# Design review: a nanobody against a Balneolales PIN domain protein

The target is a predicted nucleic acid-binding protein from Balneolales that contains a PIN domain.

Target sequence, possibly a single domain of the protein: MSKLLVDTNVLVYGIDQDSQFYSKARDVIENTKNQLFTTSKNLSEFLAVVTRSSGYDLEPDLALEILEEIIAGVTILYPNHESLAIFLELIGRYSPTGLRVHDFEMISIGLAHEVDEFATFNIRDFEPIKEVSLLKL

Starting nanobody, numbered sequentially rather than by an antibody scheme: EVQLVESGGGLVKPGGSLRLSCAASGFTLSKYRMAWFRQAPGKEREFVSKITPFGRIKYADSVKGRFTISRDNAKNSLYLQMNSLRAEDTAVYYCARRPGVFFRGPPIWGQGTLVTVSS

Predicted starting complex, target first:
């Protein structure tokens, strides 16, 4: 079993049949050799993305039902004091700005729980980070 | 093999009660959206009640306050307690595993159990 932390975009494209990324997202989700992880931050981000009225505009009840399905089948990682220490260390090392800081929050939570392989379609932002391995999508 | 097997149907007088059971095998019931449907003779199958993985419950308006859905995850089973039964509740009742959106699988139906409410 490969421990794999999936980013929000993998979760979103995994339910968006019209996306060009749907098939690759499904390959990650449906591979029984993967033990899937995500963070509590990714769950809230998922809800925000799928319910946005100018985007997917899912009914909140349906979005919540899908989220419950995710929580039942994906292991959820939470921030702790160790992840905060890792976060500060990585921020110091890589000096990210703006929204890229959120990527380091997710990474720090994964590393604190000994999960260092990540699935994301945002390859460019993660590729320079030496502490992580990226699943090739 | 993935299966749902209903039981507990029968003949009951108006105002009476029945408890339907649905035993699941080949999958973990708590990971899926589960539902009860019913089909009266000559009518389309209609929604009765559902329960989600986190335990969120909904009922059709026609059964609210009279029917209670529940599950026992240790026994991998779904239940429908039916109270204050009426003639219009006469139908074949089906346990269903609803298709997932994220963890997809085919819809699964049980064989059905007949409930007859005699007037």
């Amino acid at each position: 079993m490969s421990k794999l932390l999936v980013d929000t975009n993998v979760l979103v494209y995994g339910i968006d049949q019209d996306s060009q990324f749907y098939s690759k997202a499904r390959d990650v989700i449906e591979n029984t050799k993967n033990q899937l992880f995500t963070t509590s931050k990714n769950l809230s981000e998922f809800l925000a993305v799928v319910t946005r009225s100018s985007g997917y505009d899912l009914e909140p009840d349906l979005a919540l039902e899908i989220l419950e399905e995710i929580i039942a089948g994906v292991t959820i990682l939470y921030p702790n004091h160790e992840s905060l220490a890792i976060f500060l260390e990585l921020i110091g090392r890589y000096s990210p700005t703006g929204l890229r800081v959120h990527d380091f929050e997710m990474i720090s939570i994964g590393l604190a729980h000994e999960v260092d392989e990540f699935a994301t379609f945002n390859i460019r932002d993660f590729e320079p980070i030496k502490e992580v391995s990226l699943l090739k999508l | 093999e993935v299966q749902l097997v209903e039981s507990g149907g029968g003949l009951v007088k108006p105002g009476g009660s029945l408890r339907l059971s649905c035993a699941a095998s080949g999958f973990t019931l708590s990971k899926y959206r589960m539902a009860w449907f019913r089909q009266a003779p000559g009518k389309e199958r209609e929604f009765v009640s559902k329960i989600t993985p986190f335990g969120r419950i909904k009922y059709a308006d026609s059964v609210k306050g009279r029917f209670t859905i529940s599950r026992d995850n240790a026994k991998n089973s779904l239940y429908l307690q039916m109270n204050s039964l009426r003639a219009e509740d006469t139908a074949v009742y089906y346990c269903a595993r609803r298709p997932g959106v994220f963890f997809r699988g085919p819809p699964i139906w049980g064989q059905g159990t007949l409930v007859t409410v005699s007037s």

Nothing here has been measured: every structure and every effect on binding is a computational prediction.

## 1. Pro107Val

The starting nanobody is the first parent, the design each candidate is built on and compared with. Its Pro107, in CDR3, has no lasting contact with the target. Pro107Val is predicted to leave the interaction about as it is. Valine does not engage the target either, which probably explains the indifference. The parent keeps proline.

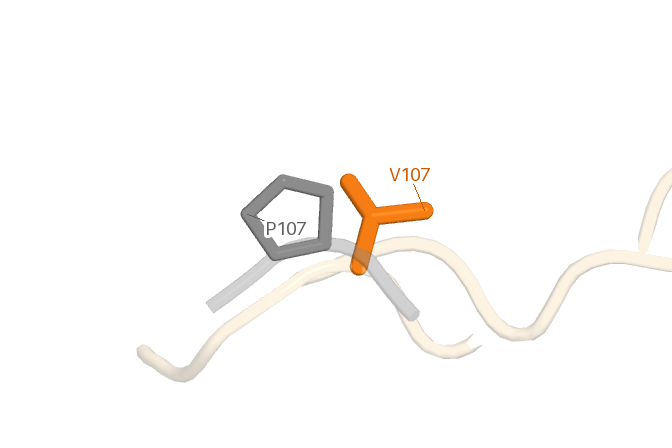
Pro107Val, with the old side chain in gray and the new in orange; target residues, blue in close-ups, are too distant to appear here. The close-ups each come from a single predicted structure, whose polar contacts are dashed; the description keeps to bonds found in a majority of the models.

## 2. Gly100Ser

Gly100 in the binder's CDR3 only grazes target Glu69. The candidate carrying Gly100Ser roughly matches the parent in predicted binding.

Serine hydrogen-bonds to Glu69, but packing is lost elsewhere: binder Thr52 against target Glu65, Phe102 against target Ile15, and Phe103 against target Ile29. The gain and losses may cancel, and the mutation is not adopted.

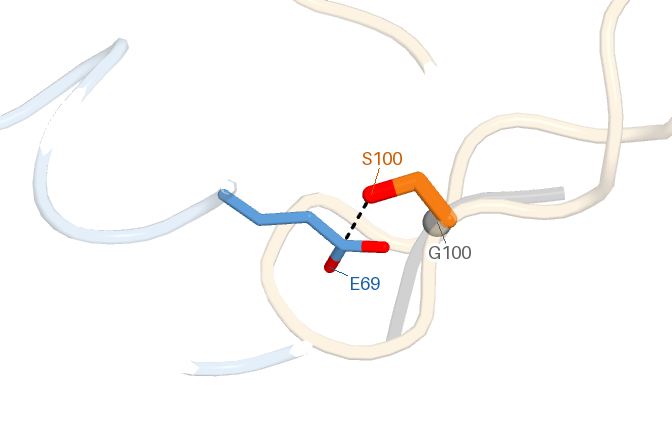
Gly100Ser beside target Glu69.

## 3. Arg56Lys

Binder Arg56, in CDR2, rests against target Leu64 and Glu68 and forms a salt bridge with the latter. Set against the parent, Arg56Lys is predicted to bind more weakly.

The candidate cannot be placed reliably on the target, so its contacts are unknown. Since lysine keeps the charge, arginine's longer reach or broad guanidinium group seems to matter. Arg56 stays.

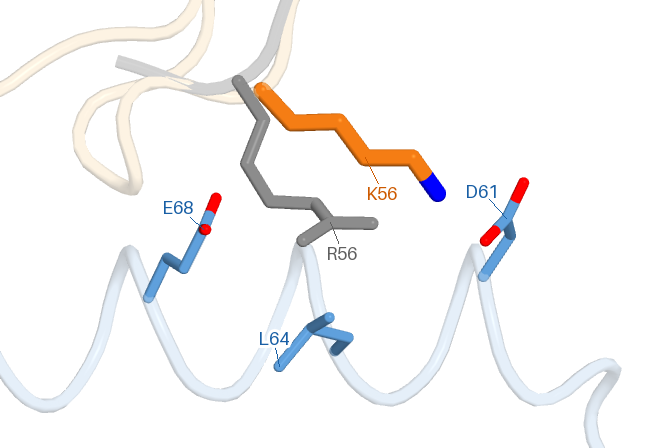
Arg56Lys laid onto the parent's pose, with target Asp61, Leu64 and Glu68.

## 4. Phe102Gly

Phe102 in the binder's CDR3 nestles among target Leu11, Ile15, Ile29, Glu69 and Ile70, while its backbone hydrogen-bonds to target Arg26 and Glu69. For Phe102Gly, we expect weaker binding than the parent's.

No dependable binding geometry emerges. Removing the ring probably empties a largely hydrophobic pocket, and glycine may also loosen the loop. The parent stands.

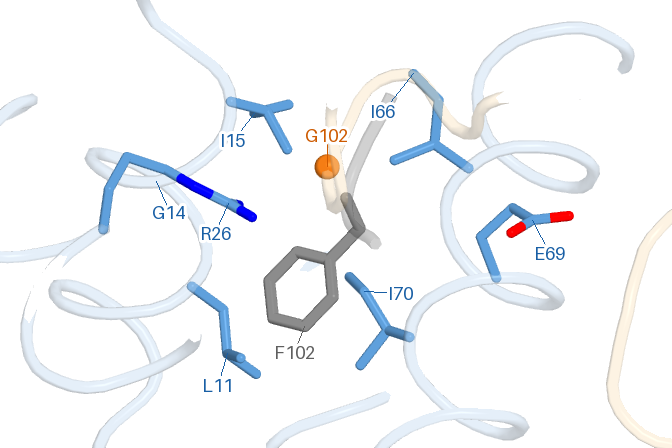
Phe102Gly amid target residues including Leu11, Ile15, Arg26, Glu69 and Ile70.

## 5. Phe103Ile

The next CDR3 residue, Phe103, lies across target Ile29, Glu69, Gly73 and Val74, with a backbone hydrogen bond to Glu69. The modelled effect of Phe103Ile is to leave the interaction essentially unchanged.

Isoleucine keeps the backbone bond and sits against target Glu69 and Ala72, while binder Phe102 takes over the contact with Val74. An aromatic ring appears optional if another hydrophobic side chain replaces it. The parent retains Phe103.

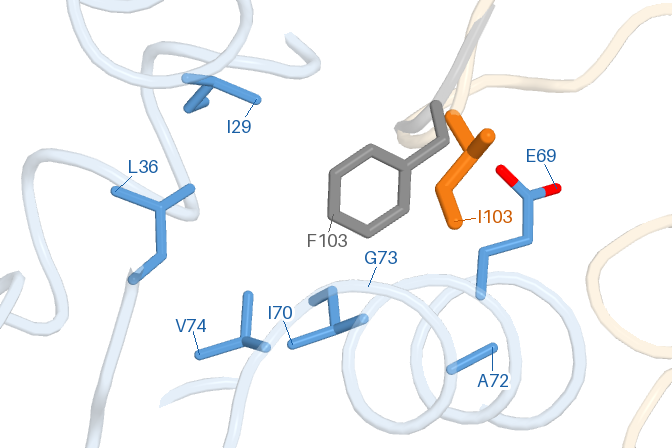
Phe103Ile near target Ile29, Glu69, Ala72, Gly73 and Val74.

## 6. Phe103Pro

Proline now replaces binder Phe103, which meets the target's Ile29 and Val74 patch through its ring and Glu69 through both packing and a backbone bond. Compared with the parent, Phe103Pro is computed to bind more weakly.

Its position on the target is uncertain. Proline has no amide hydrogen and restricts the backbone, so it plausibly breaks the bond to Glu69 that isoleucine preserves. The mutation is dropped.

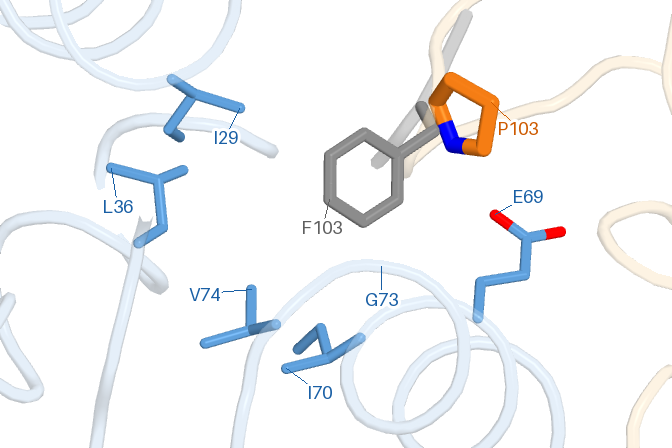
Phe103Pro with target Ile29, Glu69, Gly73 and Val74.

## 7. Thr52Lys

Thr52 in the binder's CDR2 touches target Glu65 and hydrogen-bonds to target Glu68. With Thr52Lys, binding is expected to fall below the parent's.

The modelled complex is too uncertain to yield contacts. A positive charge looks well suited to these glutamates, but the site may have room only for a short side chain with a well-placed hydroxyl. Threonine stays.

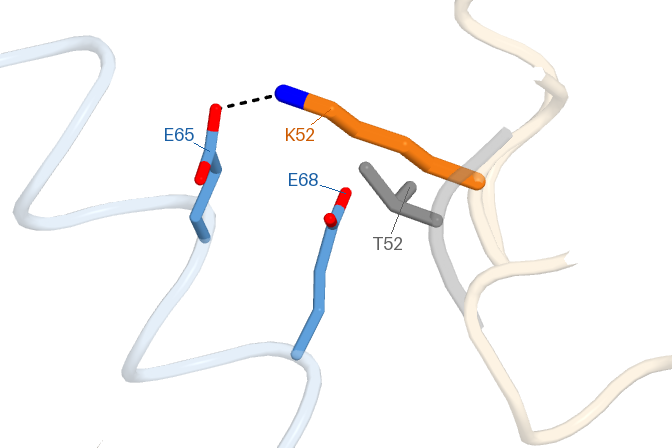
Thr52Lys beside target Glu65 and Glu68.

## 8. Lys58Ser

Binder Lys58, in CDR2, forms a salt bridge with target Asp61. Lys58Ser has little predicted effect on the interaction. Serine makes no persistent target contact, so the bridge appears dispensable, perhaps because water competes well for charges at an interface's edge. The parent keeps lysine.

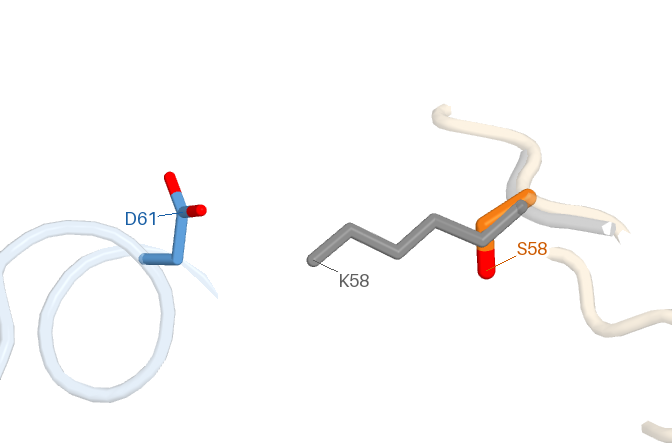
Lys58Ser with target Asp61.

## 9. Phe102Thr

This mutation puts threonine in place of binder Phe102, the CDR3 ring surrounded by target Leu11, Ile15, Ile29 and Ile70. The candidate carrying Phe102Thr underperforms the parent in predicted binding.

It settles into no trustworthy pose. Threonine is probably too small and too polar to stand in for the ring, and it is not carried forward.

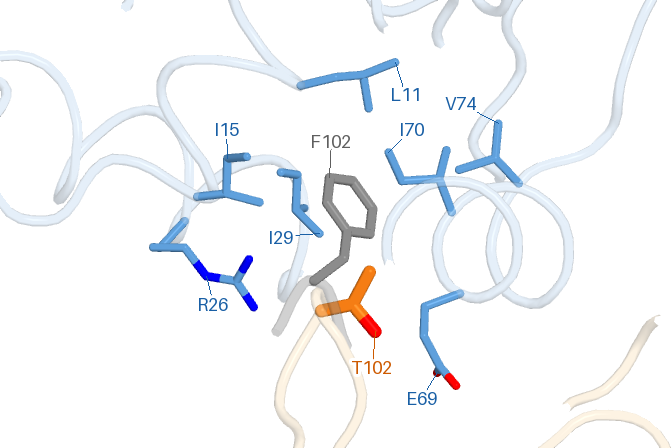
Phe102Thr among target residues including Leu11, Ile15, Ile29 and Ile70.

## 10. Phe102Lys

Lysine offers a long, flexible replacement for binder Phe102 in the same cluster of target leucine and isoleucine side chains. Next to the parent, Phe102Lys is the weaker predicted binder.

Again the placement is unreliable. Burying a charge would be costly, and together with glycine and threonine this result suggests a need for nonpolar bulk. Phe102 remains.

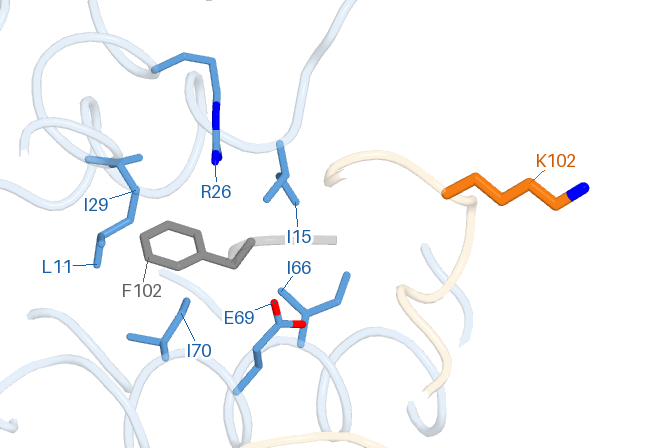
Phe102Lys laid onto the parent's pose, near target Leu11, Ile15, Arg26, Ile29 and Ile70.

## 11. Gly100Arg

Binder Gly100, with its glancing contact to target Glu69, is exchanged for arginine. For Gly100Arg, we expect stronger binding than the parent's.

Arginine lies against Glu69, and binder Lys50 gains a salt bridge to target Asp61. Arg100 shows no salt bridge of its own, so the likely benefit is added packing and general attraction to an acidic helix, neither of which serine supplies. This candidate becomes the parent.

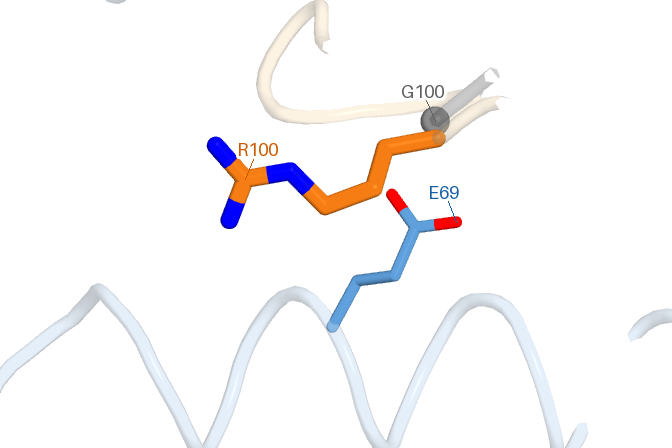
Gly100Arg beside target Glu69.

## 12. Pro53Ile

Pro53 in the binder's CDR2 makes only marginal contact with target Glu68. Pro53Ile is predicted to strengthen the interaction greatly.

Isoleucine presses against target Glu68 and Glu69, and its backbone hydrogen-bonds to Glu68. The backbone of binder Phe54 now bonds to Glu68 too, and binder Arg98 gains a salt bridge with target Glu65. Replacing proline frees an amide hydrogen and probably lets the loop settle around the carboxylate, though this cannot be separated from the benefit of isoleucine's packing. The new parent is Gly100Arg + Pro53Ile.

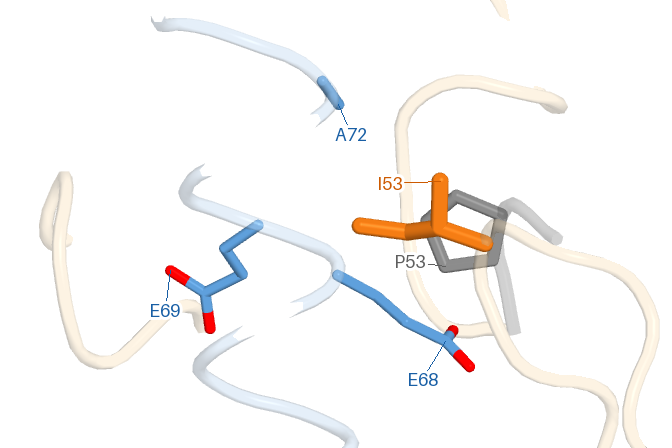
Pro53Ile with target Glu68, Glu69 and Ala72.

## 13. Phe54Gly

In this parent, CDR2 residue Phe54 covers target Glu68 and Ile71 and has a backbone hydrogen bond to Glu68. The candidate carrying Phe54Gly falls short of the parent in modelled binding.

Glycine keeps the backbone bond but none of the packing. Binder Ile53 loses its bond to Glu68, and binder Lys50 and Arg56 lose their salt bridges to target Asp61. A new contact between binder Lys31 and target Ala72 apparently does not compensate. The ring may help seat the whole loop, and it is retained.

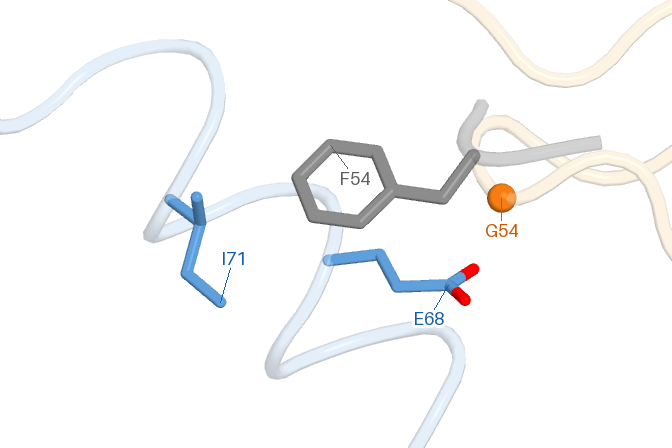
Phe54Gly beside target Glu68 and Ile71.

## 14. Phe54Ser

Serine introduces a small polar group where binder Phe54 leans on target Glu68 and Ile71. Against the parent, Phe54Ser is predicted to bind far more weakly.

Serine keeps the backbone bond, touches Glu68 and adds a side-chain hydrogen bond to it, while binder Phe103 gains contact with target Val74. However, the Ile71 contact disappears, as do the links from binder Lys50, Ile53 and Arg98 to target Asp61, Glu68 and Glu65, respectively. A local hydrogen bond seems a poor exchange for the ring, although the contacts do not clearly explain why serine costs more than glycine. The parent stands.

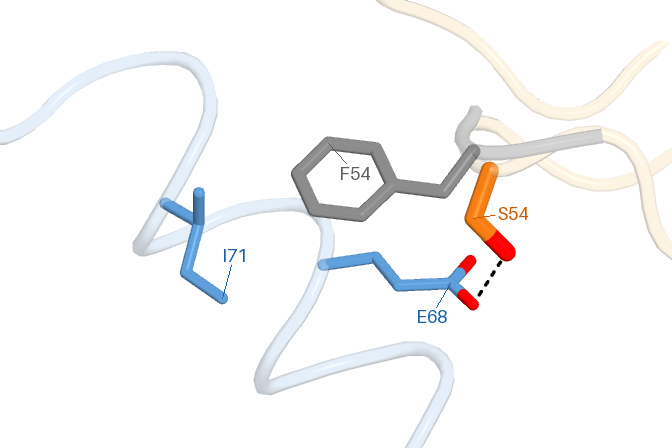
Phe54Ser beside target Glu68 and Ile71.

## 15. Lys58Arg

Binder Lys58, paired with target Asp61, is swapped for another positive residue. With Lys58Arg, expected binding is on par with the parent's. Arginine makes the same salt bridge. Taken with the earlier serine result, this suggests a tolerant position, and lysine stays.

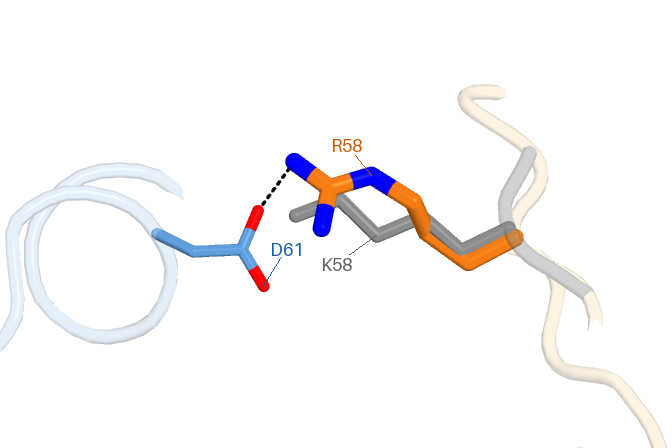
Lys58Arg with target Asp61.

## 16. Val101Ile

Val101 in the binder's CDR3 touches target Ile15 and Ile66, and its backbone hydrogen-bonds to target Glu69. The computed effect of Val101Ile is a stronger interaction.

Isoleucine keeps the Ile66 contact and the backbone bond but no longer touches Ile15, so the contacts alone do not explain the gain. The extra carbon may fill the space beside Ile66 more snugly. The mutation joins the parent.

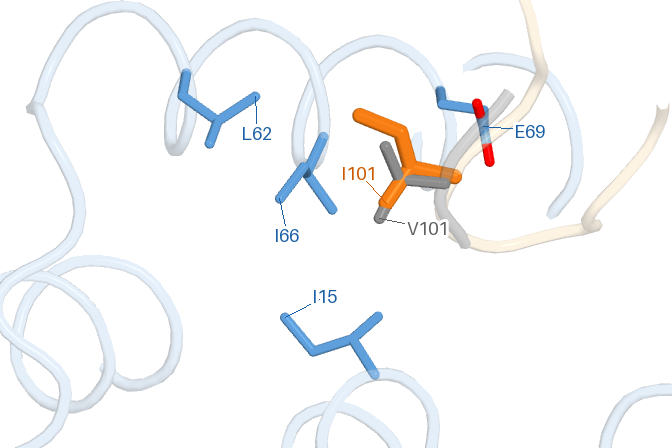
Val101Ile with target Ile15, Leu62, Ile66 and Glu69.

## 17. Phe54Gly

Glycine again replaces binder Phe54, the ring over target Glu68 and Ile71, now in the parent containing Ile101. This candidate underperforms its parent in predicted binding.

The backbone bond to Glu68 survives, and binder Lys31 and Phe102 gain contacts with target Ala72 and Ile66, respectively. Binder Lys50, however, loses its bridges to target Asp61 and Glu65, and binder Thr52 its hydrogen bond to Glu68. The details differ from candidate 13, but both suggest that the ring steadies the polar contacts of CDR2. Phe54 stays.

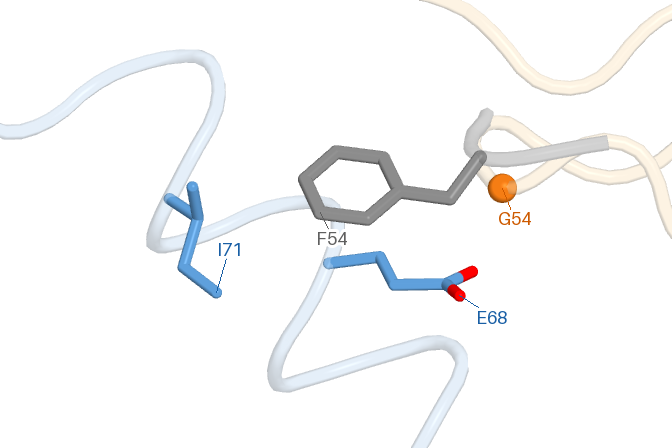
Phe54Gly with target Glu68 and Ile71.

## The best design and what the predictions favor

The best design is Pro53Ile + Gly100Arg + Val101Ile. It has a confidently modelled interface and is predicted to bind far better than the starting nanobody.

Final sequence: EVQLVESGGGLVKPGGSLRLSCAASGFTLSKYRMAWFRQAPGKEREFVSKITIFGRIKYADSVKGRFTISRDNAKNSLYLQMNSLRAEDTAVYYCARRPRIFFRGPPIWGQGTLVTVSS

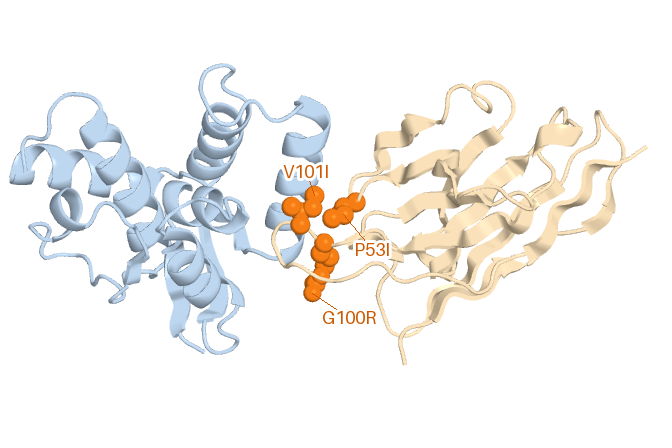
The final complex, with the target in pale blue, the binder in pale orange and the Pro53Ile, Gly100Arg and Val101Ile side chains as orange spheres.

The predictions favor a binder that combines nonpolar packing with a polar grip on the target's acidic helix. In CDR3, Phe102 fills the pocket formed by target Leu11, Ile15, Ile29 and Ile70. Beside it, isoleucine is preferred to valine at binder position 101, and either phenylalanine or isoleucine serves at 103. The backbone of this stretch hydrogen-bonds to target Glu69, against which arginine is favored at position 100.

In CDR2, the predictions favor a loop gathered around target Glu68: compact Thr52, Ile53 with its free backbone amide, Phe54 reaching target Ile71, and arginine at 56. Binder Arg33, Lys50 and Arg98 pair with target Glu65, and binder Arg104 with target Glu30, though no candidate tests them. Binder positions 58 and 107 tolerate the substitutions tried.

The changes to avoid in the binder are small or charged residues at 102, glycine or serine at 54, proline at 53 or 103, and lysine at 52 or 56. On this target, an added positive charge or hydrogen bond appears to improve predicted binding only when the surrounding fit is preserved.